Design review: a nanobody against a Sel1 repeat family protein from unclassified Saccharibacter

Target sequence, possibly a single domain: MENHFMKRSFLTLPLVIALTTSAAISQSLPPDDHQNVASLQSAADQGNSDAQLKLGIMYFNGQEVPQNEAKAAEWFQKSADQGDENAQKALKALFR

Starting nanobody: EVQLVESGGGLVQAGGSLRLSCVASGIDLSDNWLAWYRQPPGNERDWVATILGDTTQYADSVKGRFTVSRDNAKNTLYLQMNSLEPEDTATYYCWDEDDKIWGQGTLVTVSS

Predicted structure:
């Protein structure tokens, strides 16, 4: 069944707050698209908004992970909450 | 009338290059979440590449060989395809996620 709403209600936000997520962790990912899901997941968990957007796109397209629009929306939301305009647009397109 | 029209397909030898274009009319592609898909003969439509703002992503099978881009002034989405392989043979479609419309497709045939 669709458990993504329960997952979204209990986001990993508290973990990141207790962590010393320095500005260095928020730095840009490598310049090309050689990144795999493992590296994007790590950066996204540490609060990198660009990684969160890219991970959302990976879930949307089923790249390296099973396609899952609910998970895509969760990651887009985290990125959008940090002001990423592309993530905001992706959410708008999903919820039309 | 709103439509997306792909062009630039054709027959090419393995190792060759093609550039596909997808021109929109009746809608503005600027800032839209756009993608290329392909449908190999007898198979399902597969995702190839995505562009959203300045973010791009590619299917593993095309990384390093294909580049997606857009020219907002020309209202056009591009797919540069280099180092083509016979497995790249497919009809290529552009997709606009914002407006939920497909192009008509352009056939790419890669011969060995």
């Amino acid at each position: 069944m669709e458990n993504h709403f329960m997952k979204r209600s209990f986001l990993t936000l508290p973990l990141v707050i207790a962590l010393t997520t320095s500005a260095a962790i928020s730095q840009s990912l490598p310049p090309d698209d050689h990144q795999n899901v493992a590296s994007l997941q790590s950066a996204a968990d540490q609060g990198n908004s660009d990684a969160q957007l890219k991970l959302g796109i990976m879930y949307f397209n089923g790249q390296e992970v099973p396609q899952n629009e609910a998970k895509a929306a969760e990651w887009f939301q985290k990125s959008a909450d940090q002001g990423d305009e592309n993530a905001q647009k992706a959410l708008k397109a999903l919820f039309r | 009338e709103v439509q997306l029209v792909e062009s630039g397909g054709g027959l090419v030898q393995a190792g060759g290059s093609l550039r596909l274009s997808c021109v929109a009319s009746g809608i503005d592609l600027s800032d839209n979440w756009l993608a290329w898909y392909r449908q190999p003969p007898g198979n399902e439509r597969d995702w190839v590449a995505t562009i959203l703002g300045d973010t791009t992503q590619y299917a593993d099978s095309v990384k390093g060989r294909f580049t997606v881009s857009r020219d907002n002034a020309k209202n056009t989405l591009y797919l540069q395809m280099n180092s083509l392989e016979p497995e790249d043979t497919a009809t290529y479609y552009c997709w606009d996620e914002d407006d939920k419309i497909w192009g008509q497709g352009t056939l790419v045939t890669v011969s060995s």

Numbering is sequential along each chain and follows no antibody scheme. The site spanned two helical stretches of the target and nearby loops. Binder Trp33, in CDR1, lay against a hydrophobic patch of target Phe60, Phe76, Ala90, Ala93 and Leu94. CDR2 reached target Ile57 and Asn86, the framework met Asn61 and Gln63, and CDR3 approached the terminal Arg96. All structures and outcomes were predicted by a model, so experiments might tell a different story.

1. The CDR2 substitution p.Asp54Asn neutralized a residue that grazed target Asn86. It was predicted to be neutral, and the starting design remained the running best. Asparagine stayed equally peripheral, suggesting that charge mattered little here.

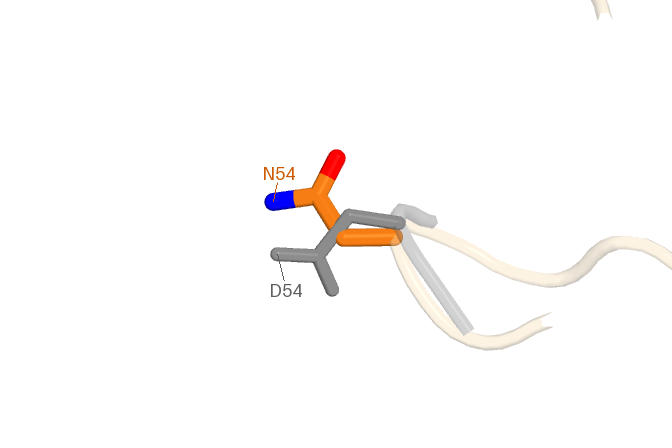
Close-up of p.Asp54Asn, with the old side chain gray and the new one orange; target residues, blue in close-ups, are too distant to appear. Here and below, any dashes link polar atoms that lie close in one sampled model; the text counts only contacts that most of the models share.

2. In CDR2, p.Thr56Glu replaced a hydrogen-bond partner of target Asp33. The mutant scored level with the running best and was set aside. Glutamate only brushed target Gln35, so the bond appeared dispensable.

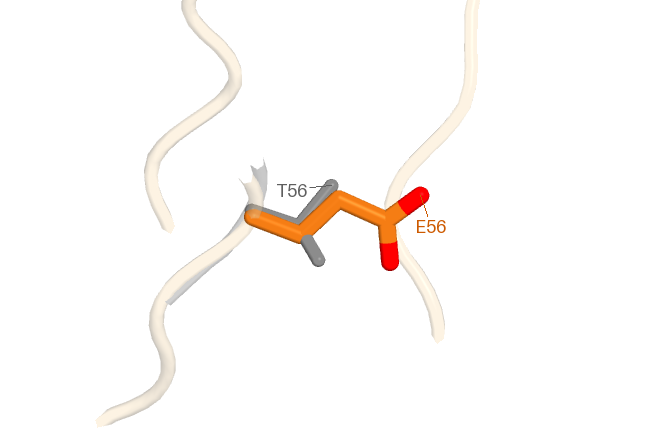
Close-up of p.Thr56Glu, with no target residue near enough to draw.

3. With p.Leu52Gln, a CDR2 leucine resting against target Asn86 became polar. The predicted loss was large. No reliable pose emerged to explain it, though an amide may have been costly to bury there.

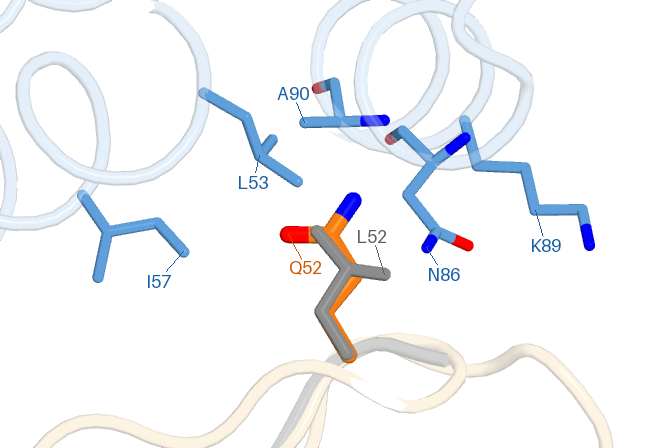
The p.Leu52Gln mutant laid onto the earlier pose, near target Leu53, Ile57, Asn86, Lys89 and Ala90.

4. In CDR3, p.Glu97Gln removed a charge lying against target Phe60. The mutant was predicted to bind better and became the running best. Gln97 contacted target Ala93, while binder Leu52 reached target Ala90 and binder Asp54 and Thr55 gained hydrogen bonds to target Asn86. A neutral amide probably suited the rim of the hydrophobic patch better than a carboxylate.

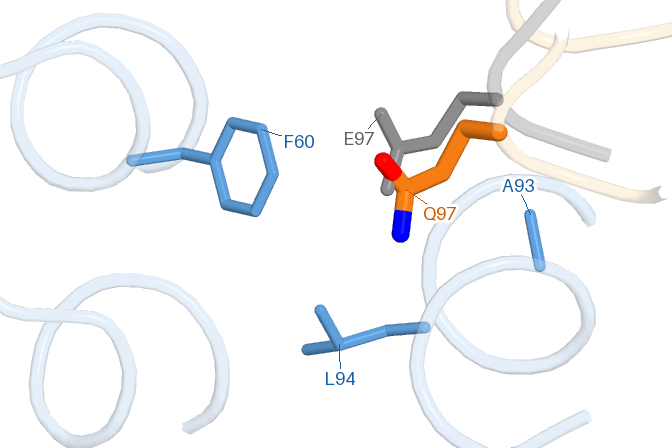
The p.Glu97Gln substitution beside target Phe60, Ala93 and Leu94.

5. The substitution p.Gln57Asp shortened a CDR2 residue that touched target Lys54 and Ile57 and hydrogen-bonded to the Lys54 backbone. This mutant scored far below the running best. Aspartate scarcely reached target Ile57, Met58 and Gln63, and was probably too short and too charged for that largely nonpolar surface.

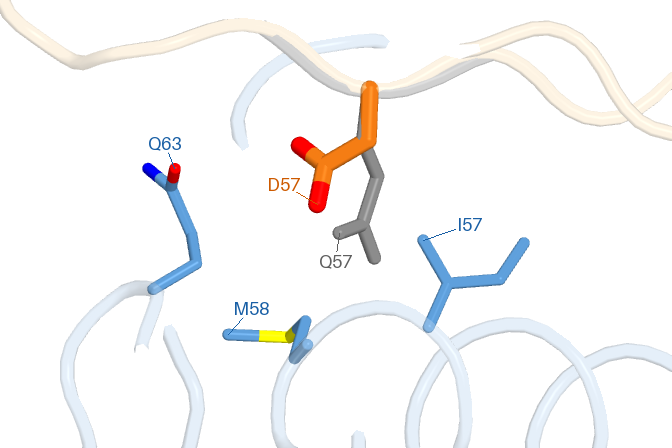
The p.Gln57Asp substitution with target Ile57, Met58 and Gln63.

6. The CDR3 substitutions p.Asp98Val and p.Lys100Phe came together. Asp98 had touched target Ala93 and bonded through its backbone to target Arg96, while Lys100 had hydrogen-bonded to the Ala93 backbone. The pair was predicted to be strongly deleterious. Val98 kept only the backbone bond, and Phe100 leaned on target Arg96 without bonding. Either change could have been responsible.

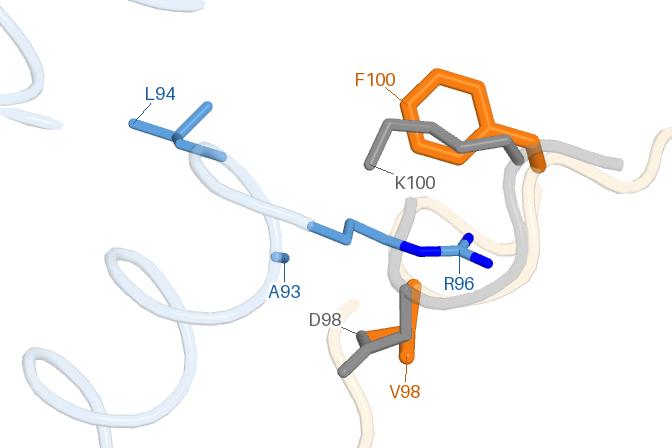
The p.Asp98Val and p.Lys100Phe substitutions near target Ala93, Leu94 and Arg96.

7. With p.Leu52Val, the leucine now touching target Ala90 was shortened. This was a predicted gain, and Val52 joined Gln97 in the running best. Valine contacted target Lys89 and Ala90. In the framework, Tyr37 gained a hydrogen bond to target Asn61 and Trp47 reached target Ile57 and Met58, although CDR2 lost hydrogen bonds. A compact, beta-branched side chain may have let the binder settle differently.

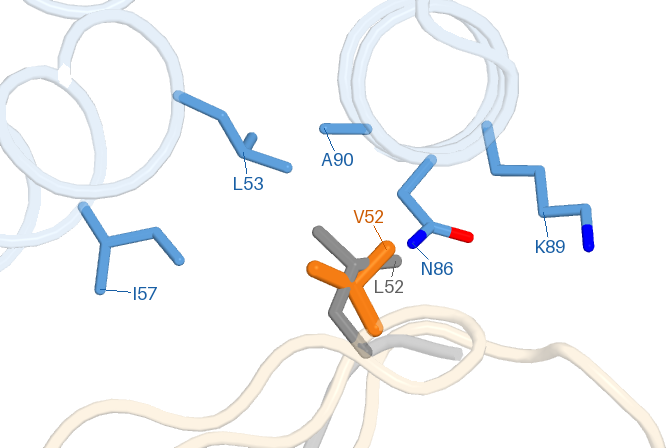
The p.Leu52Val substitution among target Leu53, Ile57, Asn86, Lys89 and Ala90.

8. In CDR2, p.Thr50Ser and p.Tyr58Val trimmed residues that rested on target Ile57 and grazed target Met58, respectively. Predicted binding hardly changed, and neither was kept. Ser50 made only marginal contact, while Val58 formed backbone hydrogen bonds with target Asp33 and His34. Gains on this loop may have offset losses on the helix.

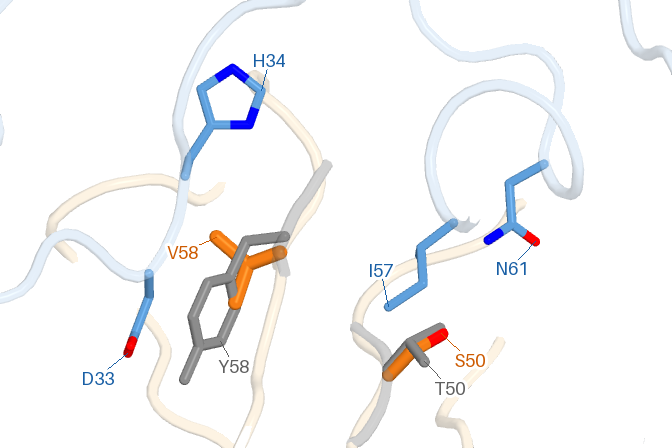
The p.Thr50Ser and p.Tyr58Val substitutions with target Asp33, His34, Ile57 and Asn61.

9. The substitution p.Lys100Gln replaced the lysine bonded to the backbone of target Ala93. It was predicted to be neutral and was not retained. Glutamine found no lasting contact, suggesting that neither the bond nor the charge was essential.

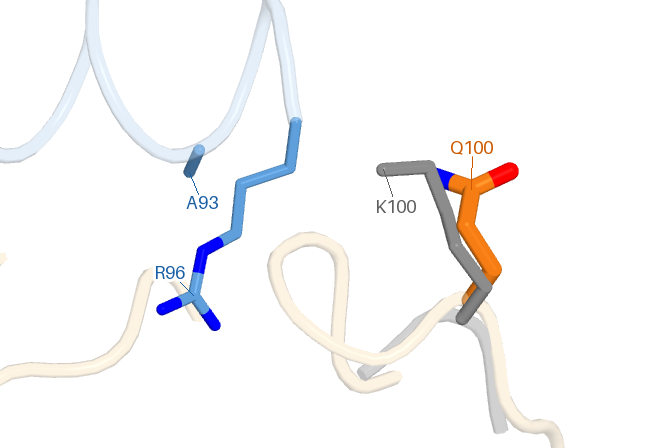
The p.Lys100Gln substitution near target Ala93 and Arg96.

10. This mutant combined p.Tyr58Trp, where tyrosine skimmed target Met58, with p.Lys100Ile, where lysine bonded to target Ala93. It was a far poorer predicted binder. Its pose was uncertain, so contacts could not explain the loss or assign it to either substitution.

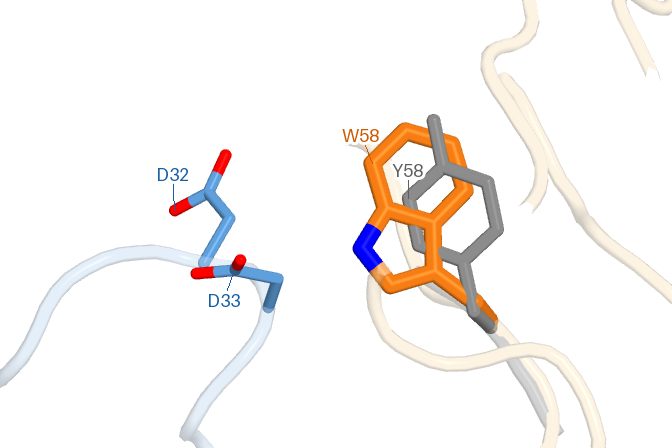
The p.Tyr58Trp substitution laid onto the earlier pose, beside target Asp32 and Asp33.

11. With p.Gln97Tyr, an aromatic ring replaced the amide against target Ala93. The mutant was predicted to bind much worse. Tyrosine lay against target Phe60, as glutamate had, and binder Tyr37 lost its bond to target Asn61. The ring's bulk may have shifted the binder from its favored seating.

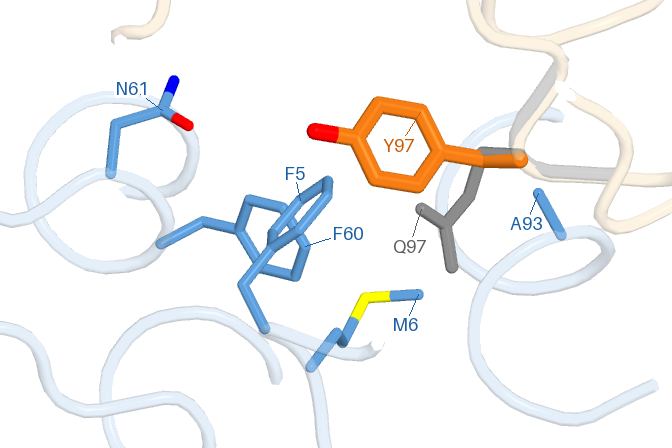
The p.Gln97Tyr substitution with target Phe5, Met6, Phe60, Asn61 and Ala93.

12. The substitution p.Asp98Trp enlarged a CDR3 residue touching target Ala93 and Arg96. A large predicted loss followed. Tryptophan kept those contacts and added target Lys92, but binder Tyr37 and Trp47 lost their hold on target Asn61 and on Ile57 and Met58, respectively. Extra local packing apparently came at the framework's expense.

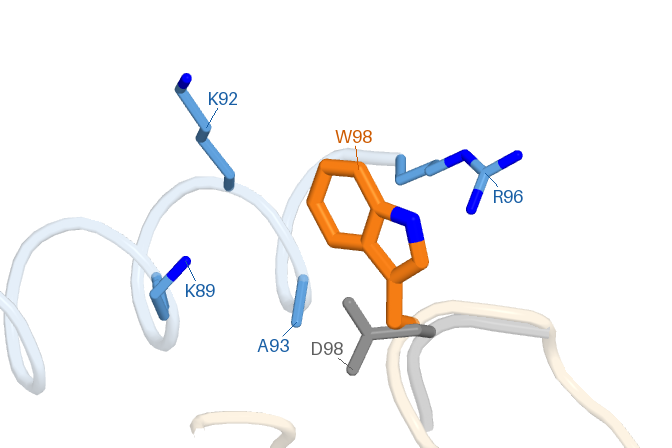
The p.Asp98Trp substitution beside target Lys89, Lys92, Ala93 and Arg96.

13. In CDR2, p.Gln57Tyr replaced the glutamine now lying on target Ile57 and Met58. The mutant scored about level with the running best and was dropped. Tyrosine preserved both contacts, added target Leu40 and Lys54, and hydrogen-bonded to the target His34 backbone. Contacts lost by binder Trp47 and Asp60 may have cancelled any benefit.

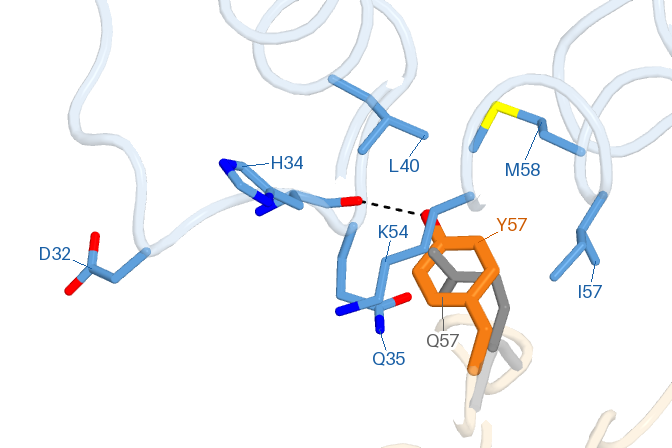
The p.Gln57Tyr substitution among target His34, Leu40, Lys54, Ile57 and Met58.

14. The substitution p.Asp99Glu lengthened a CDR3 acid that just reached target Arg96. The prediction was neutral, so Asp99 stayed. Glutamate formed a salt bridge with that arginine while binder Asp98 lost its backbone bond to it, plausibly an even trade.

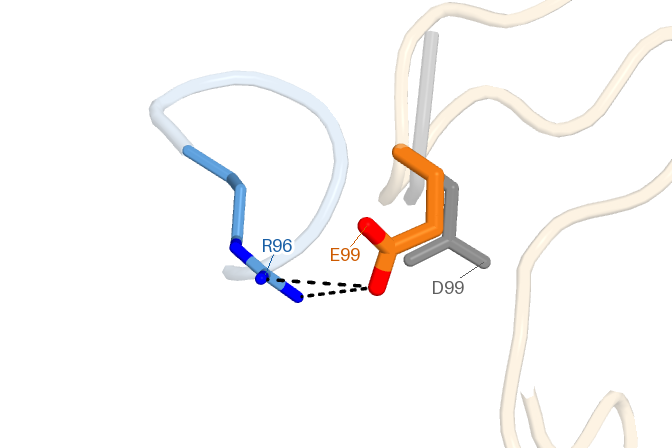
The p.Asp99Glu substitution next to target Arg96.

15. The pair p.Val52Ile and p.Lys100Arg altered the valine against target Lys89 and Ala90 and the lysine bonded to target Ala93. It was predicted to be beneficial, and both entered the running best. Ile52 additionally reached target Ile57, while Arg100 hydrogen-bonded to the backbones of target Ala93, Leu94 and Arg96. Fuller packing or guanidinium capping of the helix end could have helped, but neither substitution was tested alone.

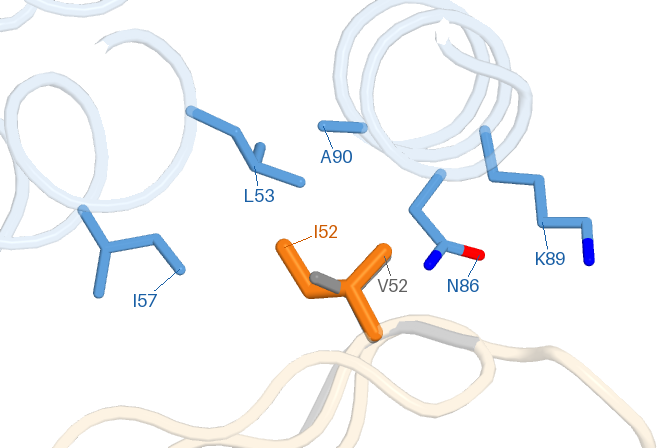
The p.Val52Ile substitution among target Leu53, Ile57, Asn86, Lys89 and Ala90.

16. Together, p.Thr50Asn and p.Arg100Met replaced the threonine on target Ile57 and the arginine bonded to the target's C-terminal backbone. The mutant scored far below the running best. Asn50 bonded to target Asn61, which binder Tyr37 released, and Met100 merely rested against target Arg96. Lost helix capping or disturbed framework contacts could have accounted for the drop.

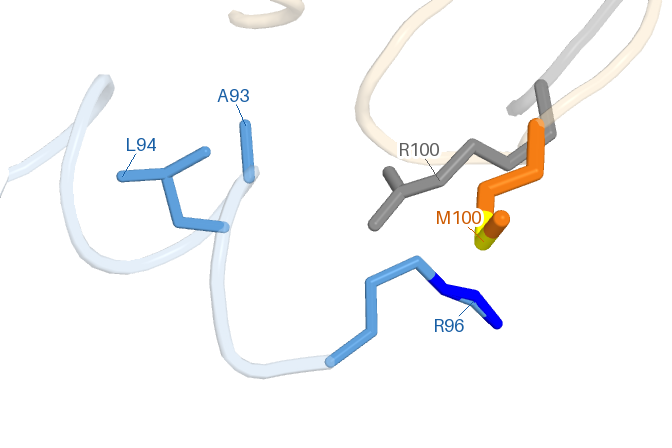
The p.Arg100Met substitution with target Ala93, Leu94 and Arg96.

17. This mutant carried p.Thr55Ile and p.Asp99Ala. Thr55, in CDR2, had touched target Leu53 and Lys54 and hydrogen-bonded to Asn86, while Asp99 now had a salt bridge with target Arg96. The pair was predicted to be neutral and was not kept. Ile55 lost the hydrogen bond but reached target Asp50, and Ala99 had no stable contact. Added packing may have balanced the polar losses.

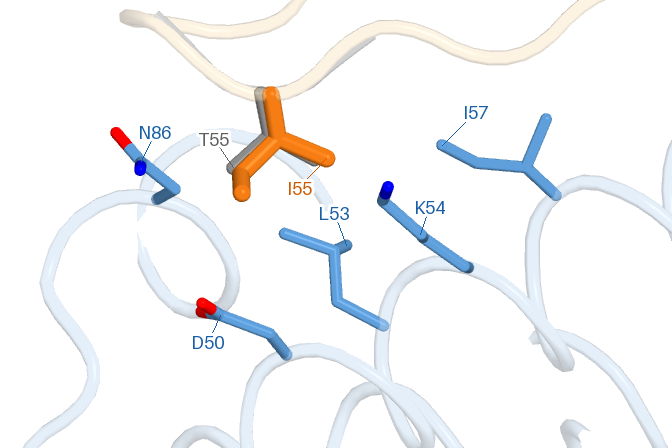
The p.Thr55Ile substitution near target Asp50, Leu53, Lys54, Ile57 and Asn86.

The best design overall was mutant 15, a far better predicted binder than the start, with a confidently modelled interface. It carried p.Leu52Ile, p.Glu97Gln and p.Lys100Arg.

Final sequence: EVQLVESGGGLVQAGGSLRLSCVASGIDLSDNWLAWYRQPPGNERDWVATIIGDTTQYADSVKGRFTVSRDNAKNTLYLQMNSLEPEDTATYYCWDQDDRIWGQGTLVTVSS

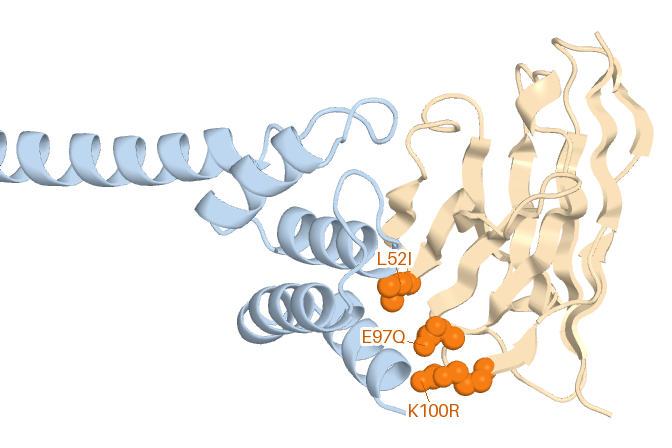
The final complex, with the target pale blue, the binder pale orange and side chains differing from the start as orange spheres.

The predictions favored an interface built around binder Trp33 on the hydrophobic patch, Trp47 on target Ile57 and Met58, Tyr37 bonded to target Asn61, and Asp31 paired with target Lys89, although none of these was varied. Among the binder positions tested, they favored a beta-branched hydrophobic residue at 52, a modest neutral amide at 97, a long uncharged side chain at 57, and aspartate at 98. Arginine at 100 fitted the target's helix end, though its gain was shared with Ile52. Binder positions 54, 56 and 99 tolerated the changes tried.

The predictions argued against glutamine at binder position 52, aspartate at 57 and large aromatics at 97 or 98. Every mutant with a hydrophobic residue at 100 also fared badly, but each carried a second substitution. New local contacts alone did not ensure a predicted gain, particularly when the framework lost its own.